Target: DUF2059 domain-containing protein from Oleiagrimonas
Target sequence: MKAFTASGMAAALIFSLATAGVAQAQPKQATPAQVRQLLEVTGSGKMMHGMMEQMNSRMSGFMQQALPCVPASYWNDFAGQKAEQDLIDKLVPIYQKHFTESDMAGLLKFYRTPLGQKVIHEMPETMRESMQIGQSWGKTRMQEMVAKLKKDGTITADGKCPATKSDAQSGGK
Starting binder, a 66-residue minibinder: SAMELLKEFLKIYFRYQYGEELGELTDEEAREKVDFVKNGPPPSPELKAVFLFFLPPVEELIKMEE

In silico complex, binder last:
């Protein structure tokens, strides 16, 4: 490379190296190996396998009764070990899209702790119970509001607005 | 029947995803559970992906029962 004046070339090279350094600071995606380690440490891989195996067993039994002309091996091939591995392989890019290498390193470190393991084992029921509370309370609160609106005449017994503007305005007082 | 297979899949899903053993489901209850699975956020998206992977076999059974 041609050497220019010390200040001009040095400033341009320093700025270019600083820009290149900023570009190299772009976060790296999680690696496929890190994603597979996440599935292992969380127990997701073992649970996917158990669930696939049980669902394949039930599916195969029903399909063999419905289609006795189809050999049982065809249903095992549909949802067997290769199909399971292919499903896992299709999940890897999704995790790579959403997590950096640094993110995944932090997650793996956390999940390998006793507290991390507790989060993994307690989260399913916590999520289920929280969702049931939201659904139940939303239903109860809407039912109470609709009952009040019917009782005070704001809406009809059918749960609709009155057909005329004056009826709706009169309902106000 | 396709509804019976769906009920078996729901039992398996709830066991693995939530640690919950479902009892016998009516057809209406099974449809409600499918809606819950489809519309609710899962604790584990991987297990939801497994459940959804097995829905096409149920759809084929429905076609055969026409």
């Amino acid at each position: 490379m041609k050497a220019f004046t010390a200040s001009g070339m040095a400033a341009a090279l320093i700025f270019s190296l600083a820009t290149a350094g900023v570009a190299q600071a772009q976060p790296k995606q999680a690696t496929p190996a890190q994603v597979r380690q996440l599935l292992e440490v969380t127990g997701s891989g073992k649970m996917m396998h158990g669930m696939m195996e049980q669902m394949n067993s039930r599916m195969s039994g029903f399909m063999q009764q419905a289609l006795p002309c189809v050999p049982a091996s065809y249903w095992n091939d549909f949802a067997g070990q290769k199909a399971e591995q292919d499903l896992i392989d299709k999940l890897v890019p999704i995790y790579q899209k959403h997590f950096t290498e640094s993110d995944m390193a932090g997650l793996l470190k956390f999940y390998r702790t006793p507290l991390g393991q507790k989060v993994i084992h307690e989260m399913p029921e916590t999520m289920r119970e929280s969702m049931q509370i939201g659904q139940s309370w939303g239903k109860t609160r809407m039912q109470e509001m609709v009952a009040k609106l019917k009782k005070d005449g704001t809406i009809t017994a059918d749960g609709k607005c009155p057909a005329t503007k004056s009826d709706a305005q009169s309902g106000g007082k | 029947s396709a509804m019976e297979l769906l009920k078996e899949f729901l039992k398996i899903y709830f066991r693995y995803q939530y640690g919950e053993e479902l009892g016998e489901l009516t057809d209406e209850e099974a449809r409600e559970k499918v809606d819950f699975v489809k519309n609710g956020p899962p604790p584990s998206p991987e297990l939801k992906a497994v459940f959804l992977f097995f829905l096409p076999p149920v759809e084929e059974l429905i076609k055969m029962e026409e």

Every structure and binding effect described here was computed, not measured in a laboratory.

## Candidate 1: L47K and M64K

The first candidate carried two edits in the binder's third helix, L47K and M64K. Together they were expected to hurt binding badly, so the starting design remained the incumbent. Leu47 had been packed among the target's Met47, Met48 and Met51, while Met64, near the end of the chain, rested against the target's Leu67. With both lysines in place, the model could not settle on a reliable way for the two proteins to dock. A likely reason is that charged lysines are poorly suited to greasy surroundings, but the pair was never split, so neither edit can be blamed alone.

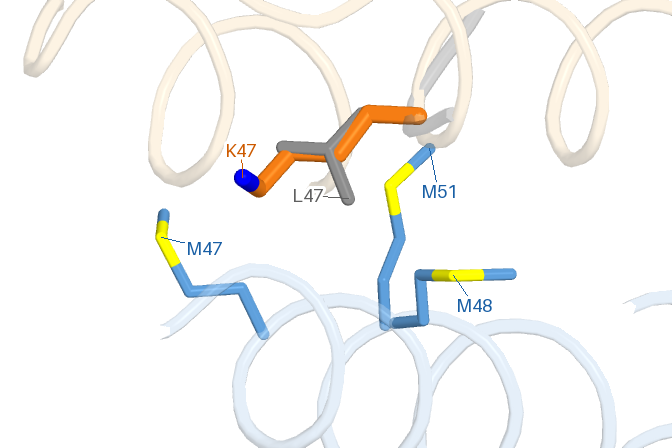
Close-up of L47K laid onto the earlier design's pose, with the old side chain in gray, the new one in orange and the target's Met47, Met48 and Met51 in blue. The close-ups each come from a single predicted structure, whose polar contacts are dashed; the description keeps to bonds found in a majority of the models.

## Candidate 2: R15E and P56A

This candidate combined R15E in the first helix with P56A in the third. Predicted affinity increased, and the design became the new incumbent. That is not obvious from the contacts: Arg15 had hydrogen-bonded to the target's Gln54, and Glu15 held nothing steadily. Position 56 had no steady contact before or after. Elsewhere, the binder's Phe51 gained the target's Met55, and Leu61 moved from the target's Met63 to Phe62, while Glu4 lost Phe62 and Pro43 lost Pro124. Alanine generally suits a helix better than proline, which may have helped, but the two edits were not separated.

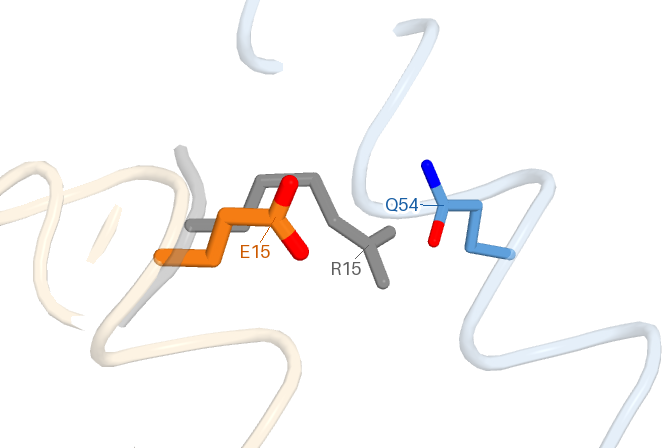
Close-up of R15E, with the target's Gln54.

## Candidate 3: Y16R and P43F

Here Y16R changed the first helix and P43F changed the loop before the third. The pair was expected to hurt, and the incumbent stayed. Tyr16 had packed against the target's Met47, Gly50, Met51 and Gln54, with hydrogen bonds to Gln54 and to the backbone of Gly50. Arg16 kept the Gln54 hydrogen bond and touched Gly50 and Met51, but lost the rest. Phe43 did reach more of the target, adding Met123 and Pro124 to Met127. The likeliest reading is that those additions did not make up for the loss of the tyrosine's mixed aromatic and polar contacts.

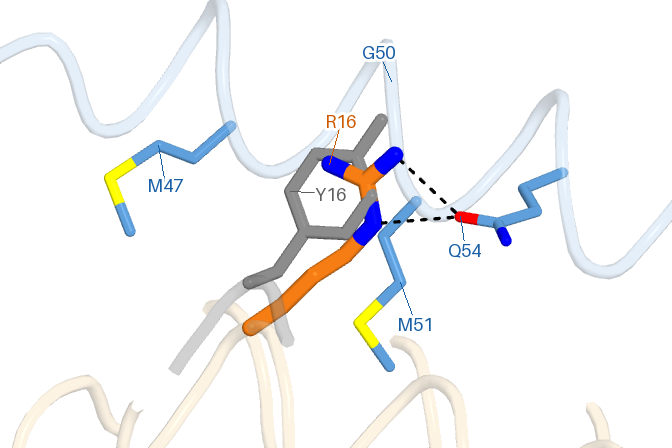
Close-up of Y16R, with the target's Met47, Gly50, Met51 and Gln54.

## Candidate 4: L5I

A single edit, L5I, altered a position near the start of the first helix. Predicted affinity decreased, and the incumbent was kept. Leu5 had lain against the target's Arg58, Met59 and Phe62; Ile5 kept only Phe62. The binder's Phe51 also lost its contact with Met55. Leucine and isoleucine are equally greasy, so the difference probably lies in shape: the branch sits closer to the backbone in isoleucine, and here that side chain covered less of the target.

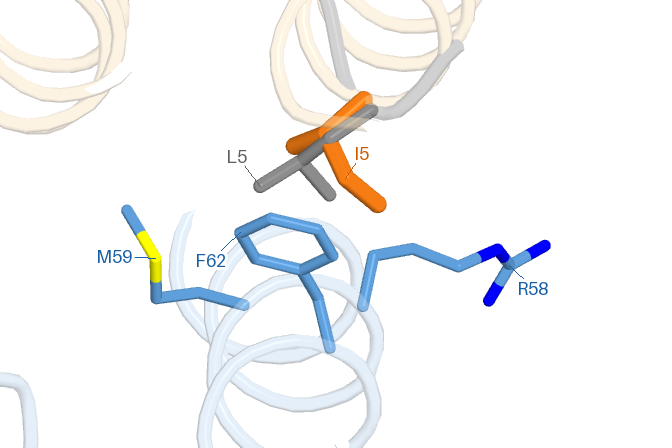
Close-up of L5I, with the target's Arg58, Met59 and Phe62.

## Candidate 5: F9Q and Y13I

Two first-helix aromatics were replaced at once, by F9Q and Y13I. The combination was expected to hurt severely, and the incumbent held. Phe9 had packed on the target's Met55 and Met59, and Tyr13 on Met51. After the edits, no dependable docked arrangement emerged, so the new side chains cannot be assigned contacts. Putting polar glutamine among methionines is a plausible source of trouble, though the effect of Y13I is mixed in with it.

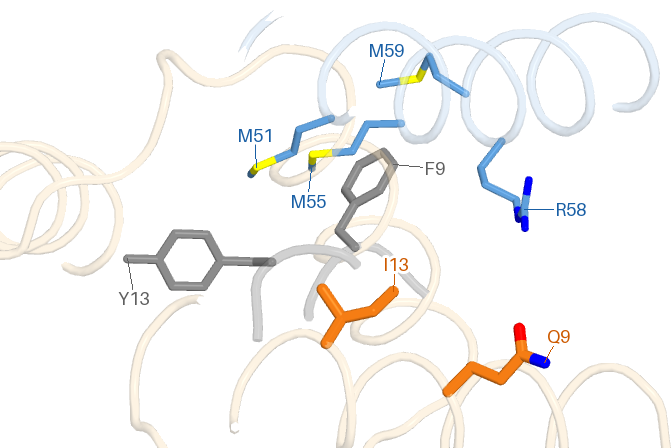
Close-up of F9Q and Y13I laid onto the earlier design's pose, with the target's Met51, Met55, Arg58 and Met59.

## Candidate 6: E8W and L47A

E8W, in the first helix, was paired with L47A, in the third. Predicted affinity decreased by a large margin, leaving the incumbent in place. Glu8 had formed a salt bridge with the target's Arg58; Trp8 still lay against that arginine but could not replace the charge pairing. Ala47 kept Met47 and Met51 but no longer reached Met48. Tyr13 also lost Met51, and Tyr16 lost its hydrogen bond to the Gly50 backbone, while Ile12 gained Met51 and Glu46 gained Ser44. Lost charge pairing and lost greasy bulk both fit the result, in unknown proportion.

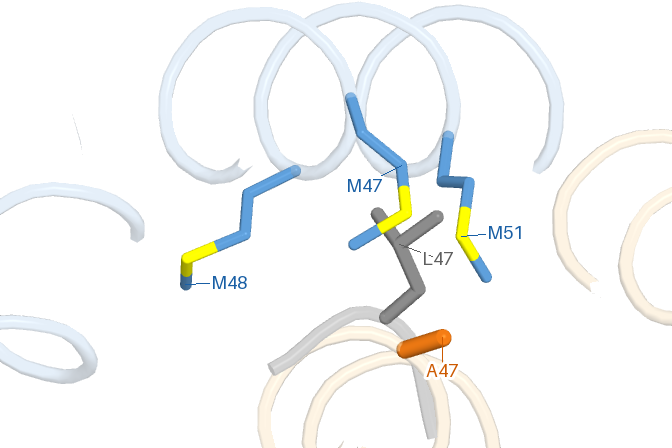
Close-up of L47A, with the target's Met47, Met48 and Met51.

## Candidate 7: A2V and K11I

Both edits, A2V and K11I, fell in the first helix. They were expected to hurt, and the incumbent remained. Yet Val2 made a firmer contact with the target's Phe62 than Ala2 had, and position 11 had no steady contact with either residue. The binder's Leu61 swapped Phe62 for Met63. Nothing in these contacts accounts clearly for the loss.

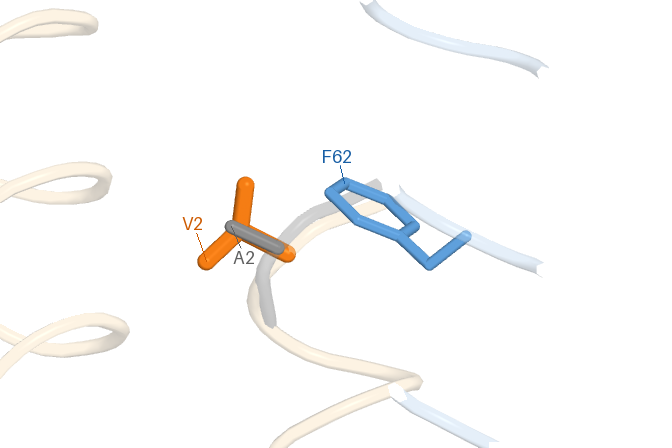
Close-up of A2V, with the target's Phe62.

## Candidate 8: F36M and L47F

F36M altered the second helix and L47F the third. This pair was expected to hurt greatly, and the incumbent was retained. Phe36 had packed on the target's Met131, and Leu47 on Met47, Met48 and Met51. With the edits, the predicted docking was too uncertain to read contacts from. Both replacements are greasy, so loss of polarity match is not the issue; phenylalanine's extra size at position 47 may be, but F36M cannot be ruled out.

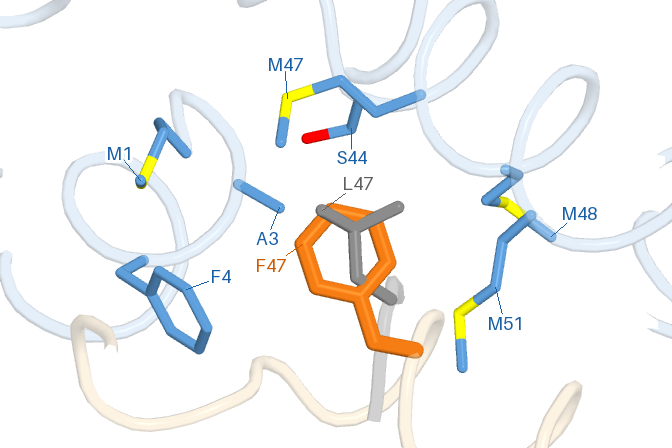
Close-up of L47F, with target residues including Ser44, Met47, Met48 and Met51.

## Candidate 9: E20R

E20R reversed the charge of a loop residue just after the first helix. Predicted affinity decreased, so the incumbent carried on. Glu20 had lain against the target's Arg128. Arg20 stayed beside it and gained a hydrogen bond to the target's Gln135, but that was evidently not enough. Two positive charges now sat close together where opposite charges had been, which probably explains the drop.

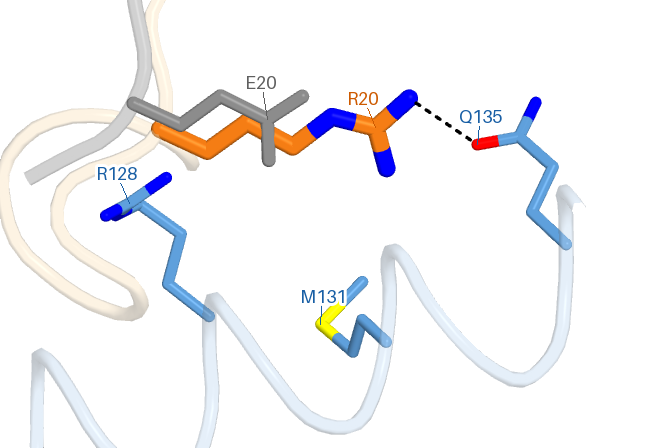
Close-up of E20R, with the target's Arg128, Met131 and Gln135.

## Candidate 10: Y18A and F36R

Y18A, late in the first helix, came together with F36R in the second. The two were expected to hurt strongly, and the incumbent was unchanged. Tyr18 had packed on the target's Arg128 and Met131, and Phe36 also on Met131. Afterward the model gave no trustworthy placement of the binder. Both edits removed an aromatic ring from the same patch, and one added a positive charge near Arg128, so either could have contributed.

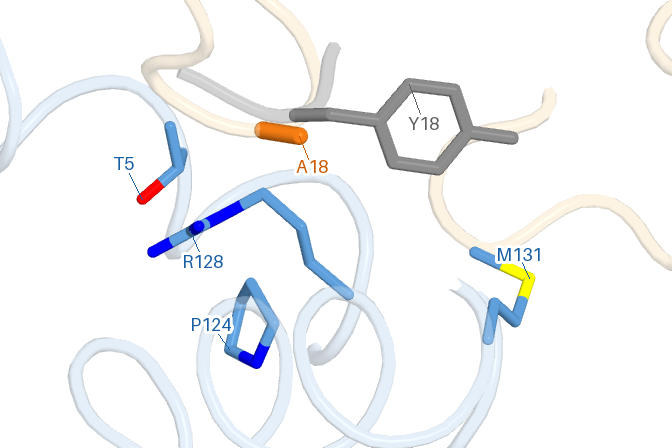
Close-up of Y18A, with the target's Thr5, Pro124, Arg128 and Met131.

## Candidate 11: Y13P

Y13P stood alone, in the middle of the first helix. Predicted affinity decreased drastically, and the incumbent stayed. Tyr13 had packed on the target's Met51; with Pro13, the docking could no longer be predicted with confidence. Proline tends to disrupt a helix when placed inside one, so the damage probably extended beyond the one lost side chain.

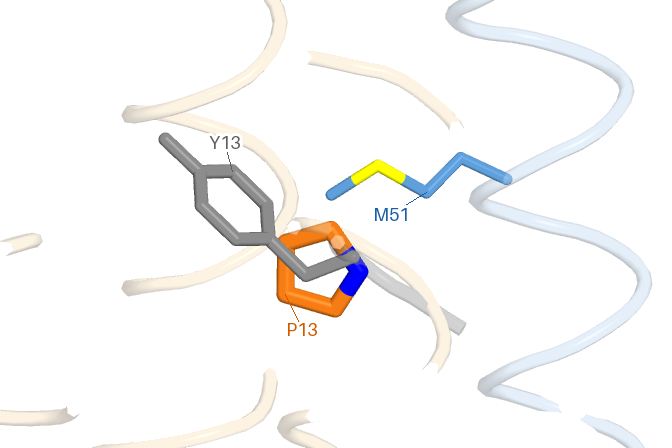
Close-up of Y13P, with the target's Met51.

## Candidate 12: L5K

L5K returned to the position near the start of the first helix, this time with a charged residue. It was expected to hurt, and the incumbent was not replaced. Leu5 had touched the target's Arg58, Met59 and Phe62; Lys5 kept Arg58 and Phe62 but lost Met59. Tyr16 stopped packing on Gln54, although Leu61 gained Met63. A positive lysine next to the target's positive Arg58 is a likely liability.

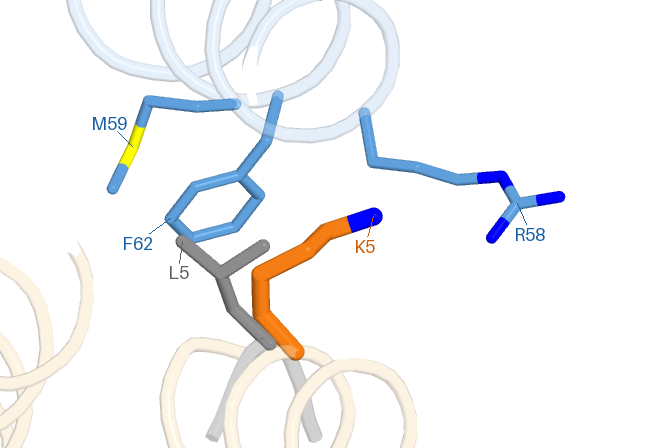
Close-up of L5K, with the target's Arg58, Met59 and Phe62.

## Candidate 13: F9L and Q17A

This candidate made two first-helix edits, F9L and Q17A. Predicted affinity increased, and the design took over as the incumbent. Leu9 kept the target's Met55 but gave up Met59, which the binder's Val58 then picked up. Position 17 lay only at the fringe of the target's Pro124 in both versions. Leucine is smaller than phenylalanine but still greasy, so it may have suited the methionines while leaving room for Val58. Q17A's share is unknown.

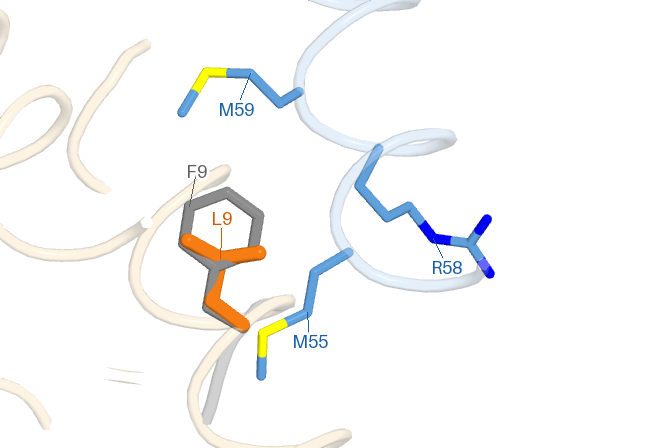
Close-up of F9L, with the target's Met55, Arg58 and Met59.

## Candidate 14: K38R

K38R swapped one positive residue for another near the end of the second helix. Predicted affinity was essentially unchanged, and the incumbent kept its place. Neither Lys38 nor Arg38 made steady contact with the target, which fits a conservative edit away from the interface.

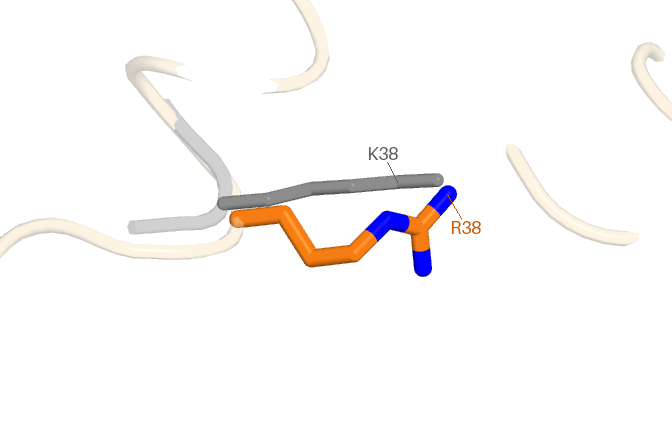
Close-up of K38R, with no target residue close enough to be drawn.

## Candidate 15: A17L and F54M

A17L in the first helix was joined by F54M in the third. The pair was expected to hurt heavily, and the incumbent survived. Phe54 had packed on the target's Met52, Met55, Asn56, Met59 and Ala79, while Ala17 only grazed Pro124. No firm docked structure came out with the edits. Losing a broad aromatic face at position 54 is a reasonable suspect, but A17L was never tested apart from it.

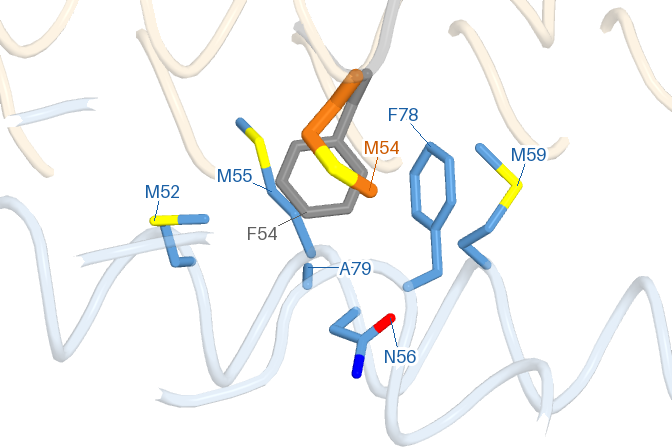
Close-up of F54M laid onto the earlier design's pose, with target residues including Met52, Met55, Asn56, Met59 and Ala79.

## Candidate 16: P42S

P42S changed one residue in the loop between the second and third helices. It was expected to help, and it became the incumbent. Pro42 had made no steady contact; Ser42 came only marginally within reach of the target's Met127. So slight a contact hardly explains the gain, and the cause remains open.

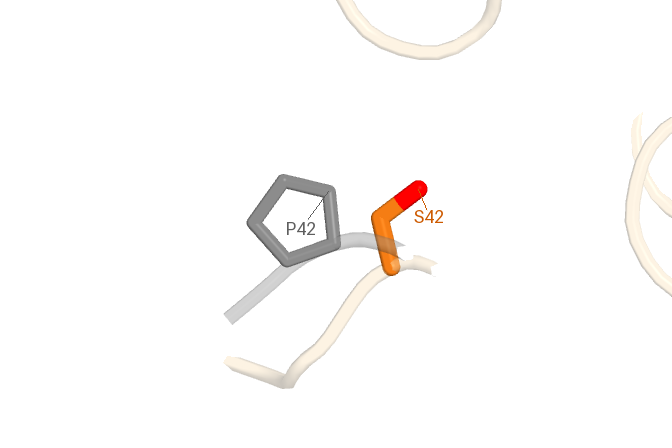
Close-up of P42S, with no target residue close enough to be drawn.

## Candidate 17: E46D and A49D

Both edits, E46D and A49D, placed aspartates in the third helix. Predicted affinity decreased, and the incumbent stood. Glu46 had packed on the target's Leu39, Met48 and Leu91 and hydrogen-bonded to Tyr95. Asp46 kept that hydrogen bond and added one to Ser44, but lost Leu39, consistent with its shorter side chain. Position 49 sat at the edge of the target's Leu87 and Leu91, where a charge is probably unwelcome. The two effects cannot be separated.

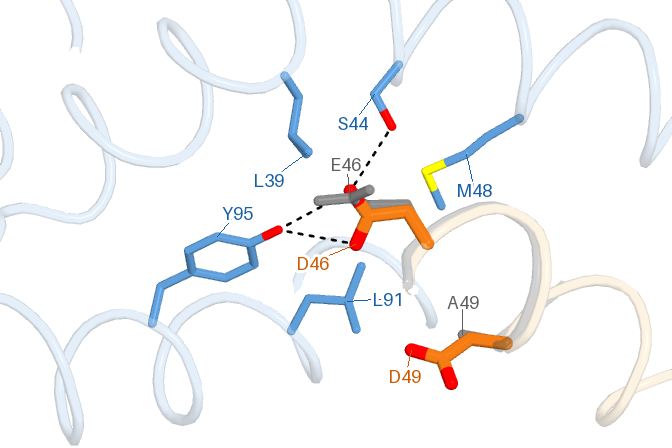
Close-up of E46D and A49D, with the target's Leu39, Ser44, Met48, Leu91 and Tyr95.

## The overall best

Candidate 16 finished as the best design, carrying R15E, P56A, F9L, Q17A and P42S. Its predicted affinity was far better than the starting design's.

Final binder: SAMELLKELLKIYFEYAYGEELGELTDEEAREKVDFVKNGPSPSPELKAVFLFFLAPVEELIKMEE

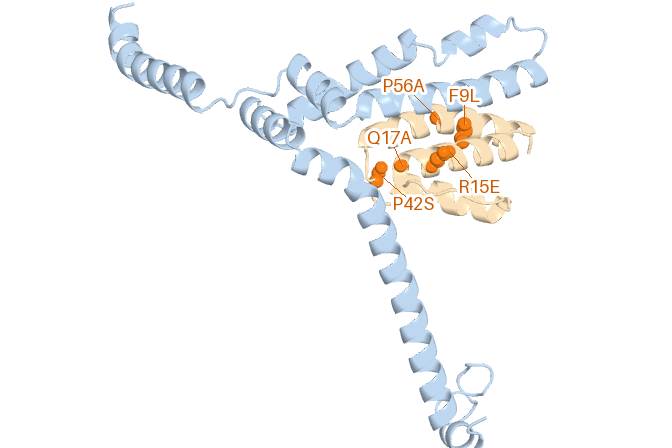
The whole final complex, with the target in pale blue, the binder in pale orange and the side chains that differ from the start as orange spheres.

## What this target wants from a binder

The predictions favor a greasy core against the target's methionine-rich helices. At position 5, leucine was favored over both isoleucine and lysine, each tested alone. Position 9 appears to want a greasy side chain but not necessarily an aromatic one, since leucine appeared in an improved pair and glutamine in a failed one. Leucine at 47 and phenylalanine at 54 look important, though every edit there came with a partner. The same doubt covers Tyr18 and Phe36, which share a patch near Met131.

Tyr13 and Tyr16 also seem worth keeping. Proline at 13 was harmful by itself; the case for Tyr16, which combines packing with hydrogen bonds, rests on a paired edit.

Around this core, negative charge is favored opposite the target's arginines. Glu20 beside Arg128 has the clearest support, from a single edit; Glu8 with Arg58 is plausible but untested alone. Glu46 seems to benefit from its length as well as its hydrogen bond to Tyr95, again with some doubt.

The things to avoid are positive charges near Arg58 and Arg128, proline within the first helix, and polar or charged residues among the methionines. Positions with little or no contact still deserve testing: P42S was expected to help and K38R made no real difference, and the contacts alone would not have told them apart.